# Changing a nanobody against a VapC toxin

The target is a VapC family toxin of a type II toxin-antitoxin system from Bacteroidota.

Target sequence: MNKKYILDTCIMLHIVRDSDVWKCVDLEFKPFTDPNEAFLAFVSVGEVLSLAKQLRWKEKKIRRLEEAINKLTILEMTRETISHYVEIDFYSQGKSEDQPLPPGMTARNMSKNDLWIAATAVEVNAEIITTDKDFSHLDKVFCKVHYVDIKNLPK

Starting nanobody, numbered sequentially along the chain: QVQLQESGGGLVQAGGSLRLSCAASGSTSGIYGMGWYRQAPGKEREFVATIIINGNTDYADSVKGRFTISRDNAKNTVYLQMNSLKPEDTAVYYCAVELDPDDDDVGGYIYWGQGTQVTVSS

Predicted starting complex, target first:
């Protein structure tokens, strides 16, 4: 059985940096190894390219980004994606009586890009690989979420 | 080489507020992220909050809802607004900055400030 993974924007930055975080993710999940499928939400493409420009990435990093994108399936938004977005946001803000937040979790206002990433993951039945704790309340409710601890800035 | 200058620490009564600032100067191109850590006497330095280049923030559970991190990109300055302060927030607060590495490097470089004391009295 193949696994479907959607990578968040920060995981893409770690791929380009060839960081230890990426090496751990690659070892554990093998997102680019058959029969697994790796996805990137369309909003993440825009976000990554904007960050590449802001960070003034040069040819080597741009080439690494292009190589990573070539291994990914880019997922565009559809009307179905909107439906998932609405349900996830309603749940995340603690407003759903049918799906209350798990005990000990608090309501949150997810960023718009994170909502689209999550909605895309639900639409295609992909598991989220992320460095962002703001997805944690979705785990085992809407989809599987793999939180990768980036060790916050070192001591 | 990056230099970090923290300010805004001090003594405050429980329930009070403080705002910390940290300005980065020097070789600041490619700042990937900025953040705050704290260290109480006899304890290890612990994560408080970060903000990265795309604006995403992260907070330690113990401060979520009370502290807000923000930045002014034009000034390469990060702020920590600390509200509803508790005695357990007493610590030296350190600013940290991560630079995105050059093409030939792997991993980022982390720079630390000298710290600013925050003391919250009962």
């Amino acid at each position: 059985m193949n696994k479907k993974y959607i990578l968040d924007t920060c995981i893409m930055l770690h791929i380009v940096r060839d960081s230890d975080v990426w090496k751990c993710v690659d070892l554990e999940f093998k997102p680019f190894t058959d029969p697994n499928e790796a996805f990137l939400a369309f909003v993440s493409v825009g976000e990554v390219l904007s960050l590449a420009k802001q960070l003034r990435w040069k040819e080597k990093k741009i080439r690494r980004l292009e190589e990573a994108i070539n291994k990914l399936t880019i997922l565009e938004m559809t009307r179905e994606t909107i439906s998932h977005y609405v349900e996830i946001d309603f749940y995340s803000q603690g407003k759903s009586e049918d799906q209350p937040l798990p005990p000990g979790m608090t309501a949150r206002n997810m960023s718009k890009n994170d909502l689209w990433i999550a909605a895309t993951a639900v639409e295609v039945n992909a598991e989220i690989i992320t460095t962002d704790k703001d997805f944690s309340h979705l785990d085992k409710v809407f989809c599987k979420v793999h939180y990768v601890d980036i060790k916050n800035l070192p001591k | 080489q990056v230099q970090l200058q923290e300010s805004g620490g001090g003594l405050v009564q429980a329930g009070g507020s403080l705002r910390l600032s940290c300005a980065a100067s020097g070789s600041t191109s490619g700042i990937y992220g900025m953040g705050w850590y704290r260290q109480a006497p006899g304890k290890e330095r612990e994560f408080v909050a970060t903000i990265i280049i795309n604006g995403n923030t992260d907070y330690a559970d113990s401060v979520k809802g009370r502290f807000t991190i923000s930045r002014d990109n034009a000034k390469n300055t990060v702020y920590l607004q600390m509200n509803s302060l508790k005695p357990e927030d007493t610590a030296v607060y350190y600013c940290a900055v991560e630079l995105d590495p050059d093409d030939d490097d792997v991993g980022g470089y982390i720079y630390w400030g000298q710290g600013t004391q925050v003391t919250v009295s009962s």

All structures and binding outcomes here are computed predictions, and none comes from an assay.

## Candidate 1

Tyr32Leu, Gly35Asn, Thr50Lys and Ile53Leu — predicted call: far worse than the starting design. Originally, binder Tyr32 in CDR1 rests on target Leu13, and binder Ile53 in CDR2 lies against target Leu51, Gln54 and Leu55. Binder Gly35 and Thr50 have no stable partner. The variant cannot be placed reliably, so no single change can be blamed. The starting design remains the incumbent.

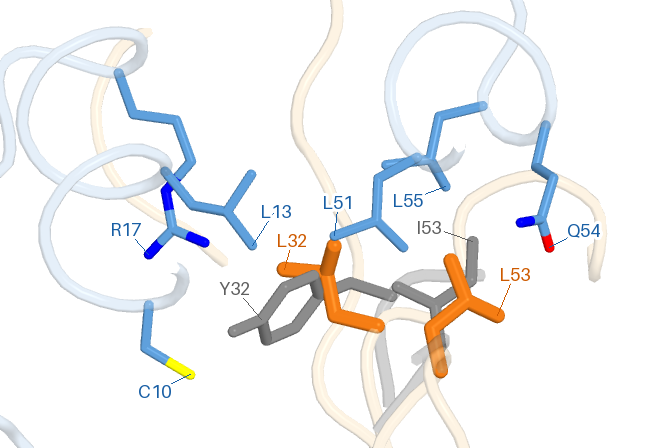
Ile53Leu and Tyr32Leu near target Leu13, Leu51 and Leu55, with old side chains gray, new ones orange and target residues blue. Throughout, dashed lines are the polar contacts of just the one model drawn; the description keeps to bonds found in a majority of the models.

## Candidate 2

With Tyr32Trp, the modelled association with the target seems to hold. The larger ring keeps target Leu13 and reaches Arg17 and Leu55, but binder Asp100 loses its packing against that same Leu55, as does binder Pro101 against Arg17. Gains and losses may cancel, and the incumbent stays.

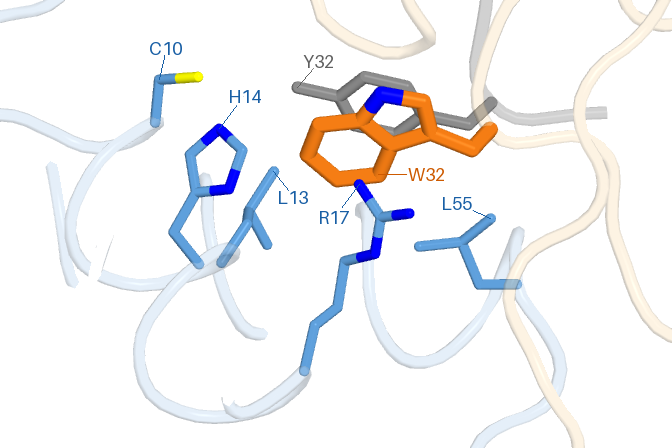
Tyr32Trp beside target Leu13, Arg17 and Leu55.

## Candidate 3

Model output for Tyr32His, Asp103Asn, Gly107Ser and Gly108Asn: greatly impaired binding. In the incumbent's CDR3, Asp103 lies against target Lys58 and Lys60, and both glycines graze target Arg17. Removing an acid beside lysines or restricting a flexible loop could hurt, but there is no dependable pose to check this against. Nothing is kept.

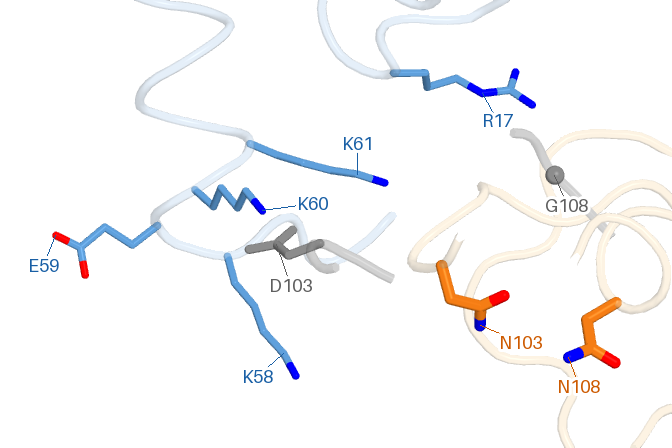
Asp103Asn and Gly108Asn, overlaid on the earlier design's pose, near target Arg17, Lys58 and Lys60.

## Candidate 4

Following Ile53Val, Glu98Met, Asp100Glu and Ile110Leu, the complex shows much weaker predicted binding. The incumbent's Glu98 and Asp100 both form salt bridges with target Arg17, while its Ile53 and Ile110 supply hydrophobic packing. Methionine cannot make a salt bridge, which may contribute, although the variant's placement is too uncertain to establish a cause. The incumbent stands.

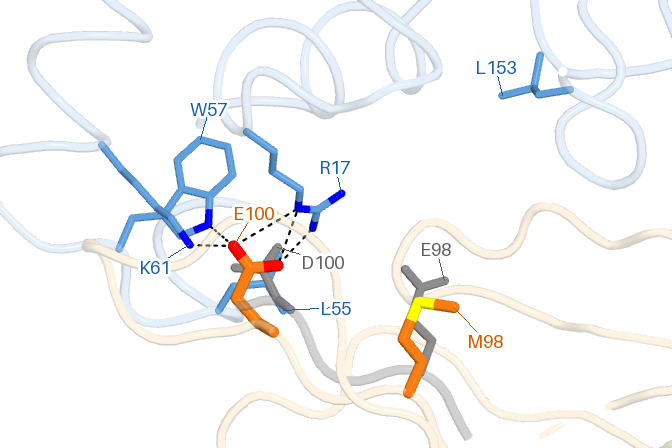
Asp100Glu and Glu98Met near target Arg17, Trp57 and Lys61.

## Candidate 5

In silico, the Asn54Lys variant's affinity improves over the incumbent. This CDR2 asparagine only brushes target Cys10, Glu47 and Leu51, whereas lysine lies against target Thr9 and forms a salt bridge with Asp114. A long, positive side chain probably suits this acidic spot, enough to outweigh binder Tyr32 losing target Leu13. Lys54 is carried forward.

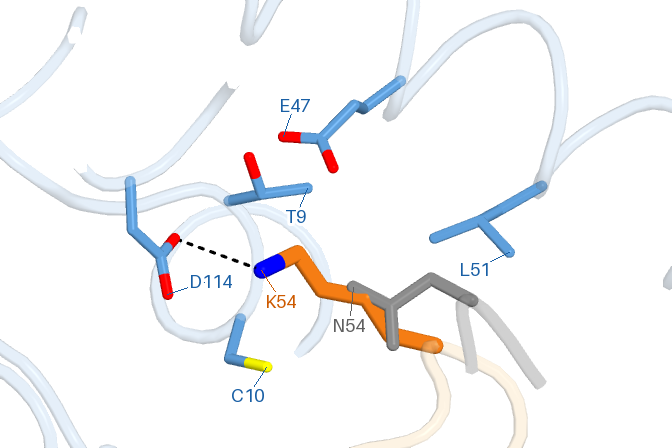
Asn54Lys among target Thr9, Glu47 and Asp114.

## Candidate 6

Expected effect on affinity of Thr50Trp with Asp100Glu: highly beneficial. In CDR2, threonine hardly reaches target Lys151, while tryptophan covers target Leu153 and Pro154, nonpolar partners for a broad ring. In CDR3, the longer glutamate preserves the salt bridges to target Arg17 and Lys61 and the hydrogen bond to Trp57, and adds packing against Arg17 and Trp57.

The binder gives up polar links to target Asp132 and Lys133. Both changes are kept, though this comparison cannot divide the credit. Asp100Glu also appears in candidate 4, so a losing group does not condemn each member.

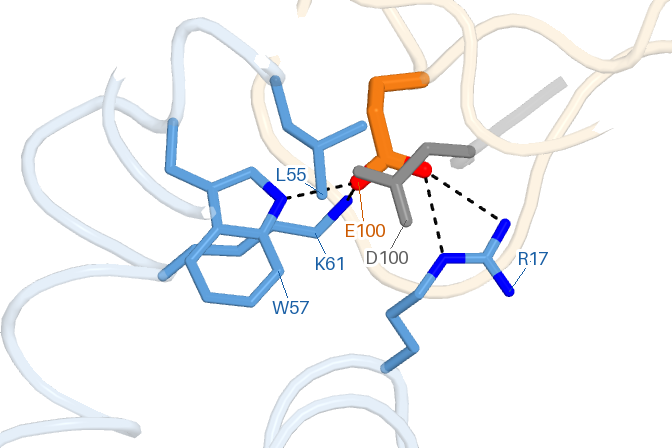
Asp100Glu beside target Arg17, Leu55, Trp57 and Lys61.

## Candidate 7

Ser29Tyr, Asp58Leu, Pro101Lys and Asp105His — computed call: worse. Binder Tyr29 gains packing against target Arg56, and binder Leu58 against target Ile150. However, the replaced aspartates take with them salt bridges to target Lys151 and Lys60, and binder Lys101 only skims target Lys61. Lost charge pairing is a plausible cause, and the changes are dropped.

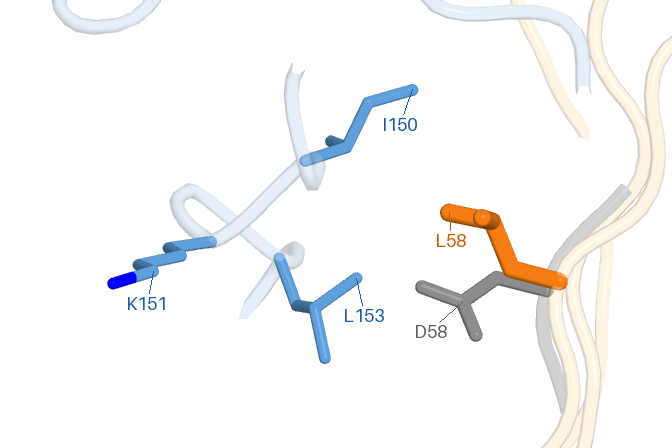
Asp58Leu near target Ile150, Lys151 and Leu153.

## Candidate 8

With Tyr32Trp, Leu99Glu, Asp104Phe and Tyr109Glu, the predicted association seems to improve. Binder Trp32 adds target His14 to the tyrosine's partners, Leu13, Arg17 and Leu55. In CDR3, Phe104 gives up the aspartate's hydrogen bonds to the target backbone and lies along Lys60, Lys61 and Arg64, whose long carbon stems can accommodate a ring.

Binder positions 99 and 109 have no lasting contact before or after. Tyr32Trp alone makes little difference in the starting design, so the credit here remains unassigned. All four changes enter the incumbent.

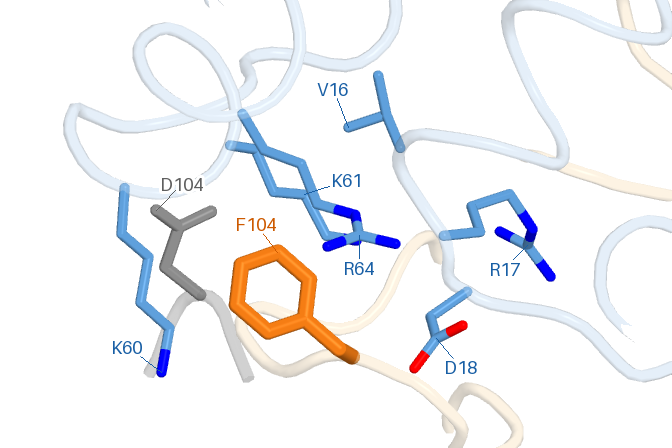
Asp104Phe near target Lys60, Lys61 and Arg64, with the old binder overlaid on the new pose.

## Candidate 9

Model output for Ser29Trp, Trp32Lys, Trp50Gln and Asp102Glu: severely impaired binding. Binder Lys32 replaces aromatic packing with a positive charge near target Arg17, and binder Gln50 lets go of target Asn152, Leu153 and Pro154. Binder Glu102 loses the salt bridge to target Lys58, which the new Trp29 now touches. Repulsion and lost contacts probably combine, and the incumbent is retained.

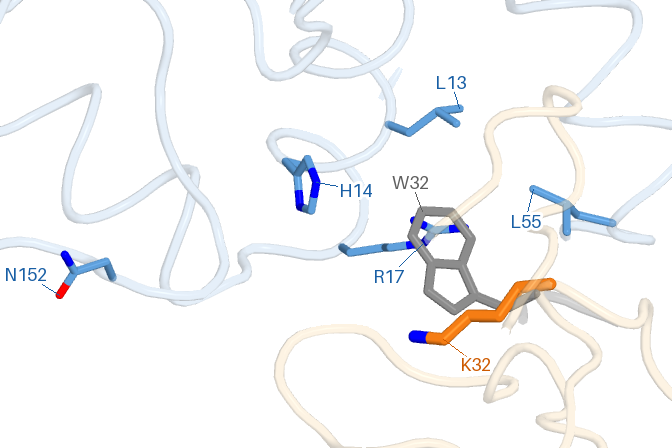
Trp32Lys beside target Leu13, His14, Arg17 and Leu55.

## Candidate 10

Following Ile110Val, the complex shows essentially unchanged computed binding. The shorter CDR3 side chain only grazes target Pro154, where isoleucine sits against it, suggesting that this contact contributes little. Ile110 stays.

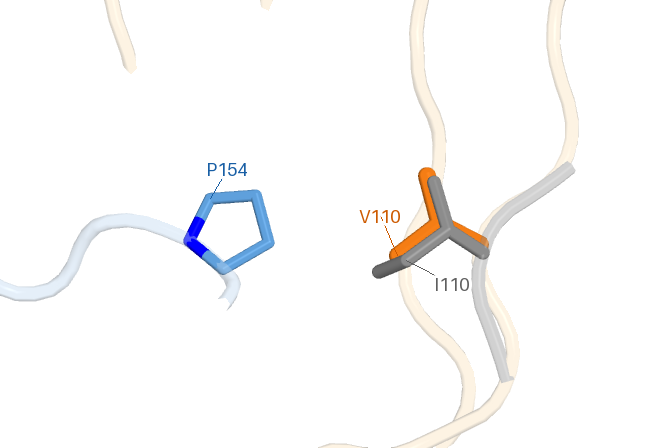
Ile110Val next to target Pro154.

## Candidate 11

In silico, the Asp102Phe variant's affinity declines relative to the incumbent. This CDR3 phenylalanine touches target Arg56 and Lys58 and gains a backbone hydrogen bond, but forfeits the salt bridge to Lys58. Neighbouring binder Asp103 also loses its bridge to target Lys60. Charge appears to matter more than added surface here, so Asp102 remains.

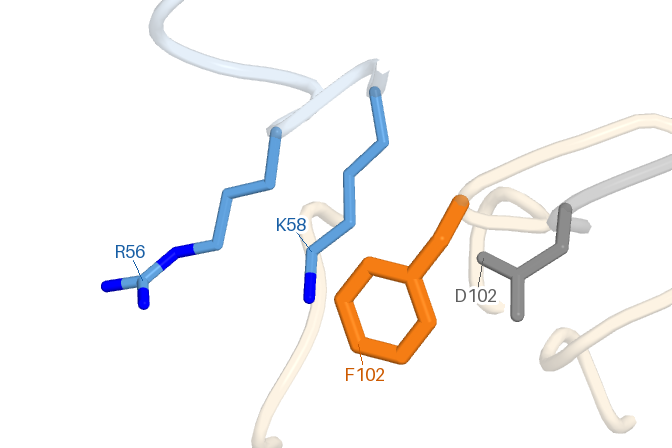
Asp102Phe beside target Arg56 and Lys58.

## Candidate 12

Predicted effect on affinity of Trp50Thr: strongly detrimental. Restoring threonine removes the packing against target Asn152, Leu153 and Pro154 and the hydrogen bond to the Asn152 backbone. Binder Phe47, Ile52 and Asp58 lose contacts with the same stretch. This reversal isolates Trp50, which seems to anchor the target's C-terminal tail and is kept.

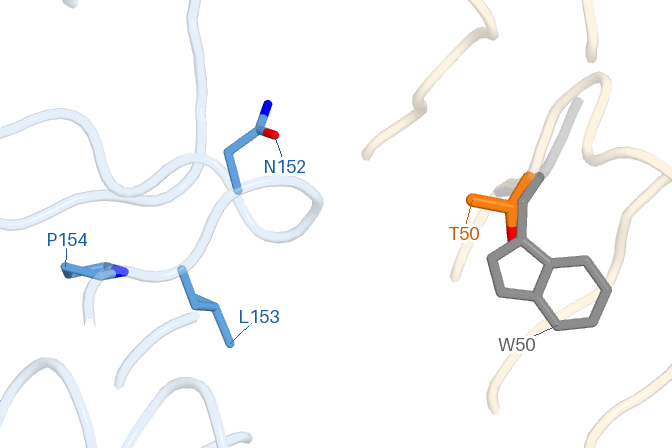
Trp50Thr near target Asn152, Leu153 and Pro154.

## Candidate 13

Thr28Ile and Glu100Ser — modelled call: far worse. Binder Ser100 still touches target Leu55 and hydrogen-bonds to Trp57, but the salt bridges to Arg17 and Lys61 disappear. Position 28 in CDR1 loses only a glancing contact with target Arg56, so the missing acid is the likelier cause, though it is not tested alone. Neither change is adopted.

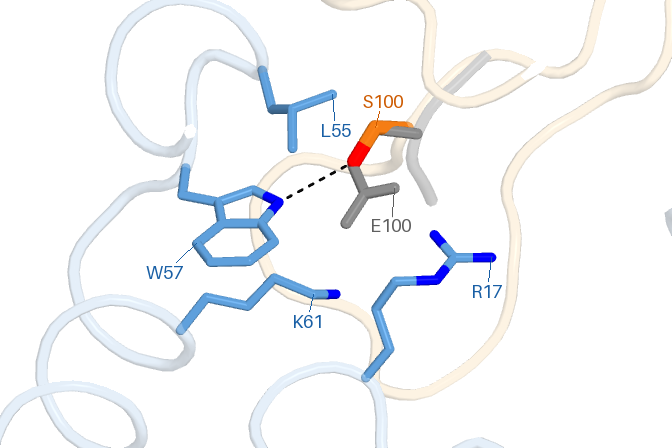
Glu100Ser among target Arg17, Leu55, Trp57 and Lys61.

## Candidate 14

With Trp32Val, the computed association seems to deteriorate sharply. The binder's tryptophan spans target Leu13, His14, Arg17 and Leu55, and the variant has no trustworthy pose. Valine is hydrophobic but probably too small to cover this patch. Trp32 stays.

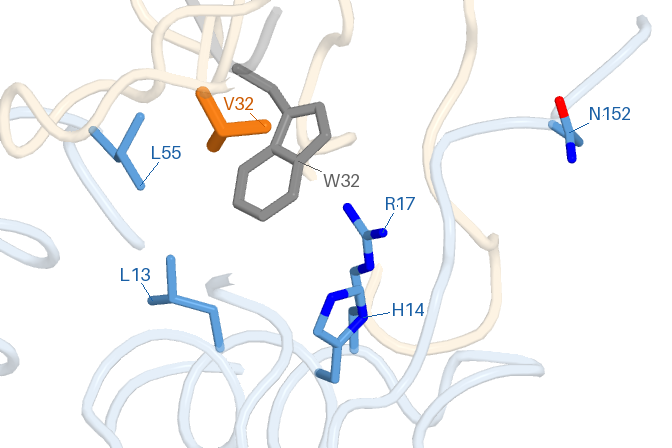
Trp32Val near target Leu13, His14, Arg17 and Leu55.

## Candidate 15

Model output for Ser29Asp, Ile53Phe, Asp102Ser and Asp103Gln: greatly impaired binding. The incumbent's Ile53 fits against target Leu51 and Leu55, and its Asp102 and Asp103 pair with target Lys58 and Lys60, while its Ser29 makes only faint contact. Crowding and lost charges could both matter, but the uncertain placement leaves this unresolved. The incumbent is unchanged.

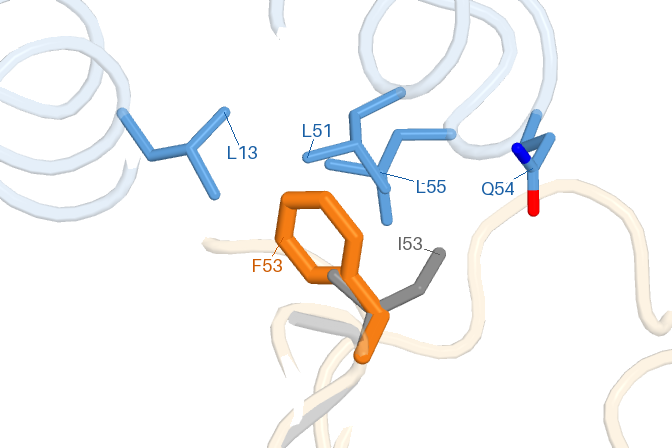
Ile53Phe, overlaid on the earlier design's pose, near target Leu51, Gln54 and Leu55.

## What this target wants from a binder

The best design is candidate 8, predicted to bind far better than the start. It carries Tyr32Trp, Thr50Trp, Asn54Lys, Leu99Glu, Asp100Glu, Asp104Phe and Tyr109Glu.

Final sequence: QVQLQESGGGLVQAGGSLRLSCAASGSTSGIWGMGWYRQAPGKEREFVAWIIIKGNTDYADSVKGRFTISRDNAKNTVYLQMNSLKPEDTAVYYCAVEEEPDDFDVGGEIYWGQGTQVTVSS

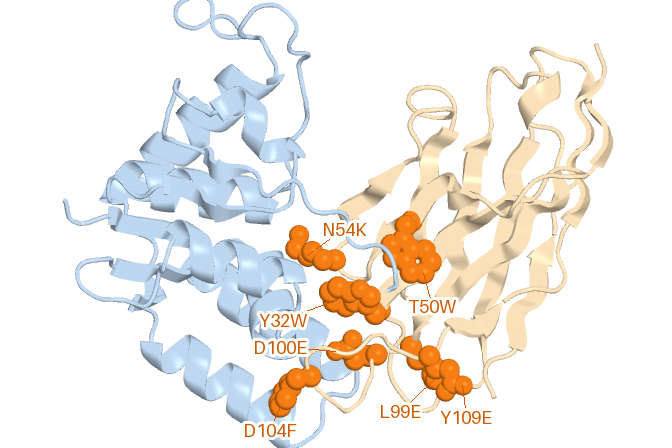
The final complex, with the target pale blue, the binder pale orange and side chains that differ from the start as orange spheres.

The predictions favor large aromatics at two binder positions: tryptophan at 50, against target Asn152 to Pro154, and tryptophan or tyrosine at 32, against target Leu13, Arg17 and Leu55. They also favor lysine at 54, which pairs with target Asp114 at first and Glu47 in the final complex. Beside it, binder Ile53 covers target Leu51 and Leu55.

In CDR3, they favor acids at 100, 102 and 103, facing target Arg17, Lys58, Lys60 and Lys61. Phenylalanine is accommodated at 104, though never tested alone, and 110 accepts isoleucine or valine.

They argue against small or nonaromatic replacements at binder positions 32 and 50, a positive charge beside target Arg17, and trading the salt bridge at binder position 102 for bulk.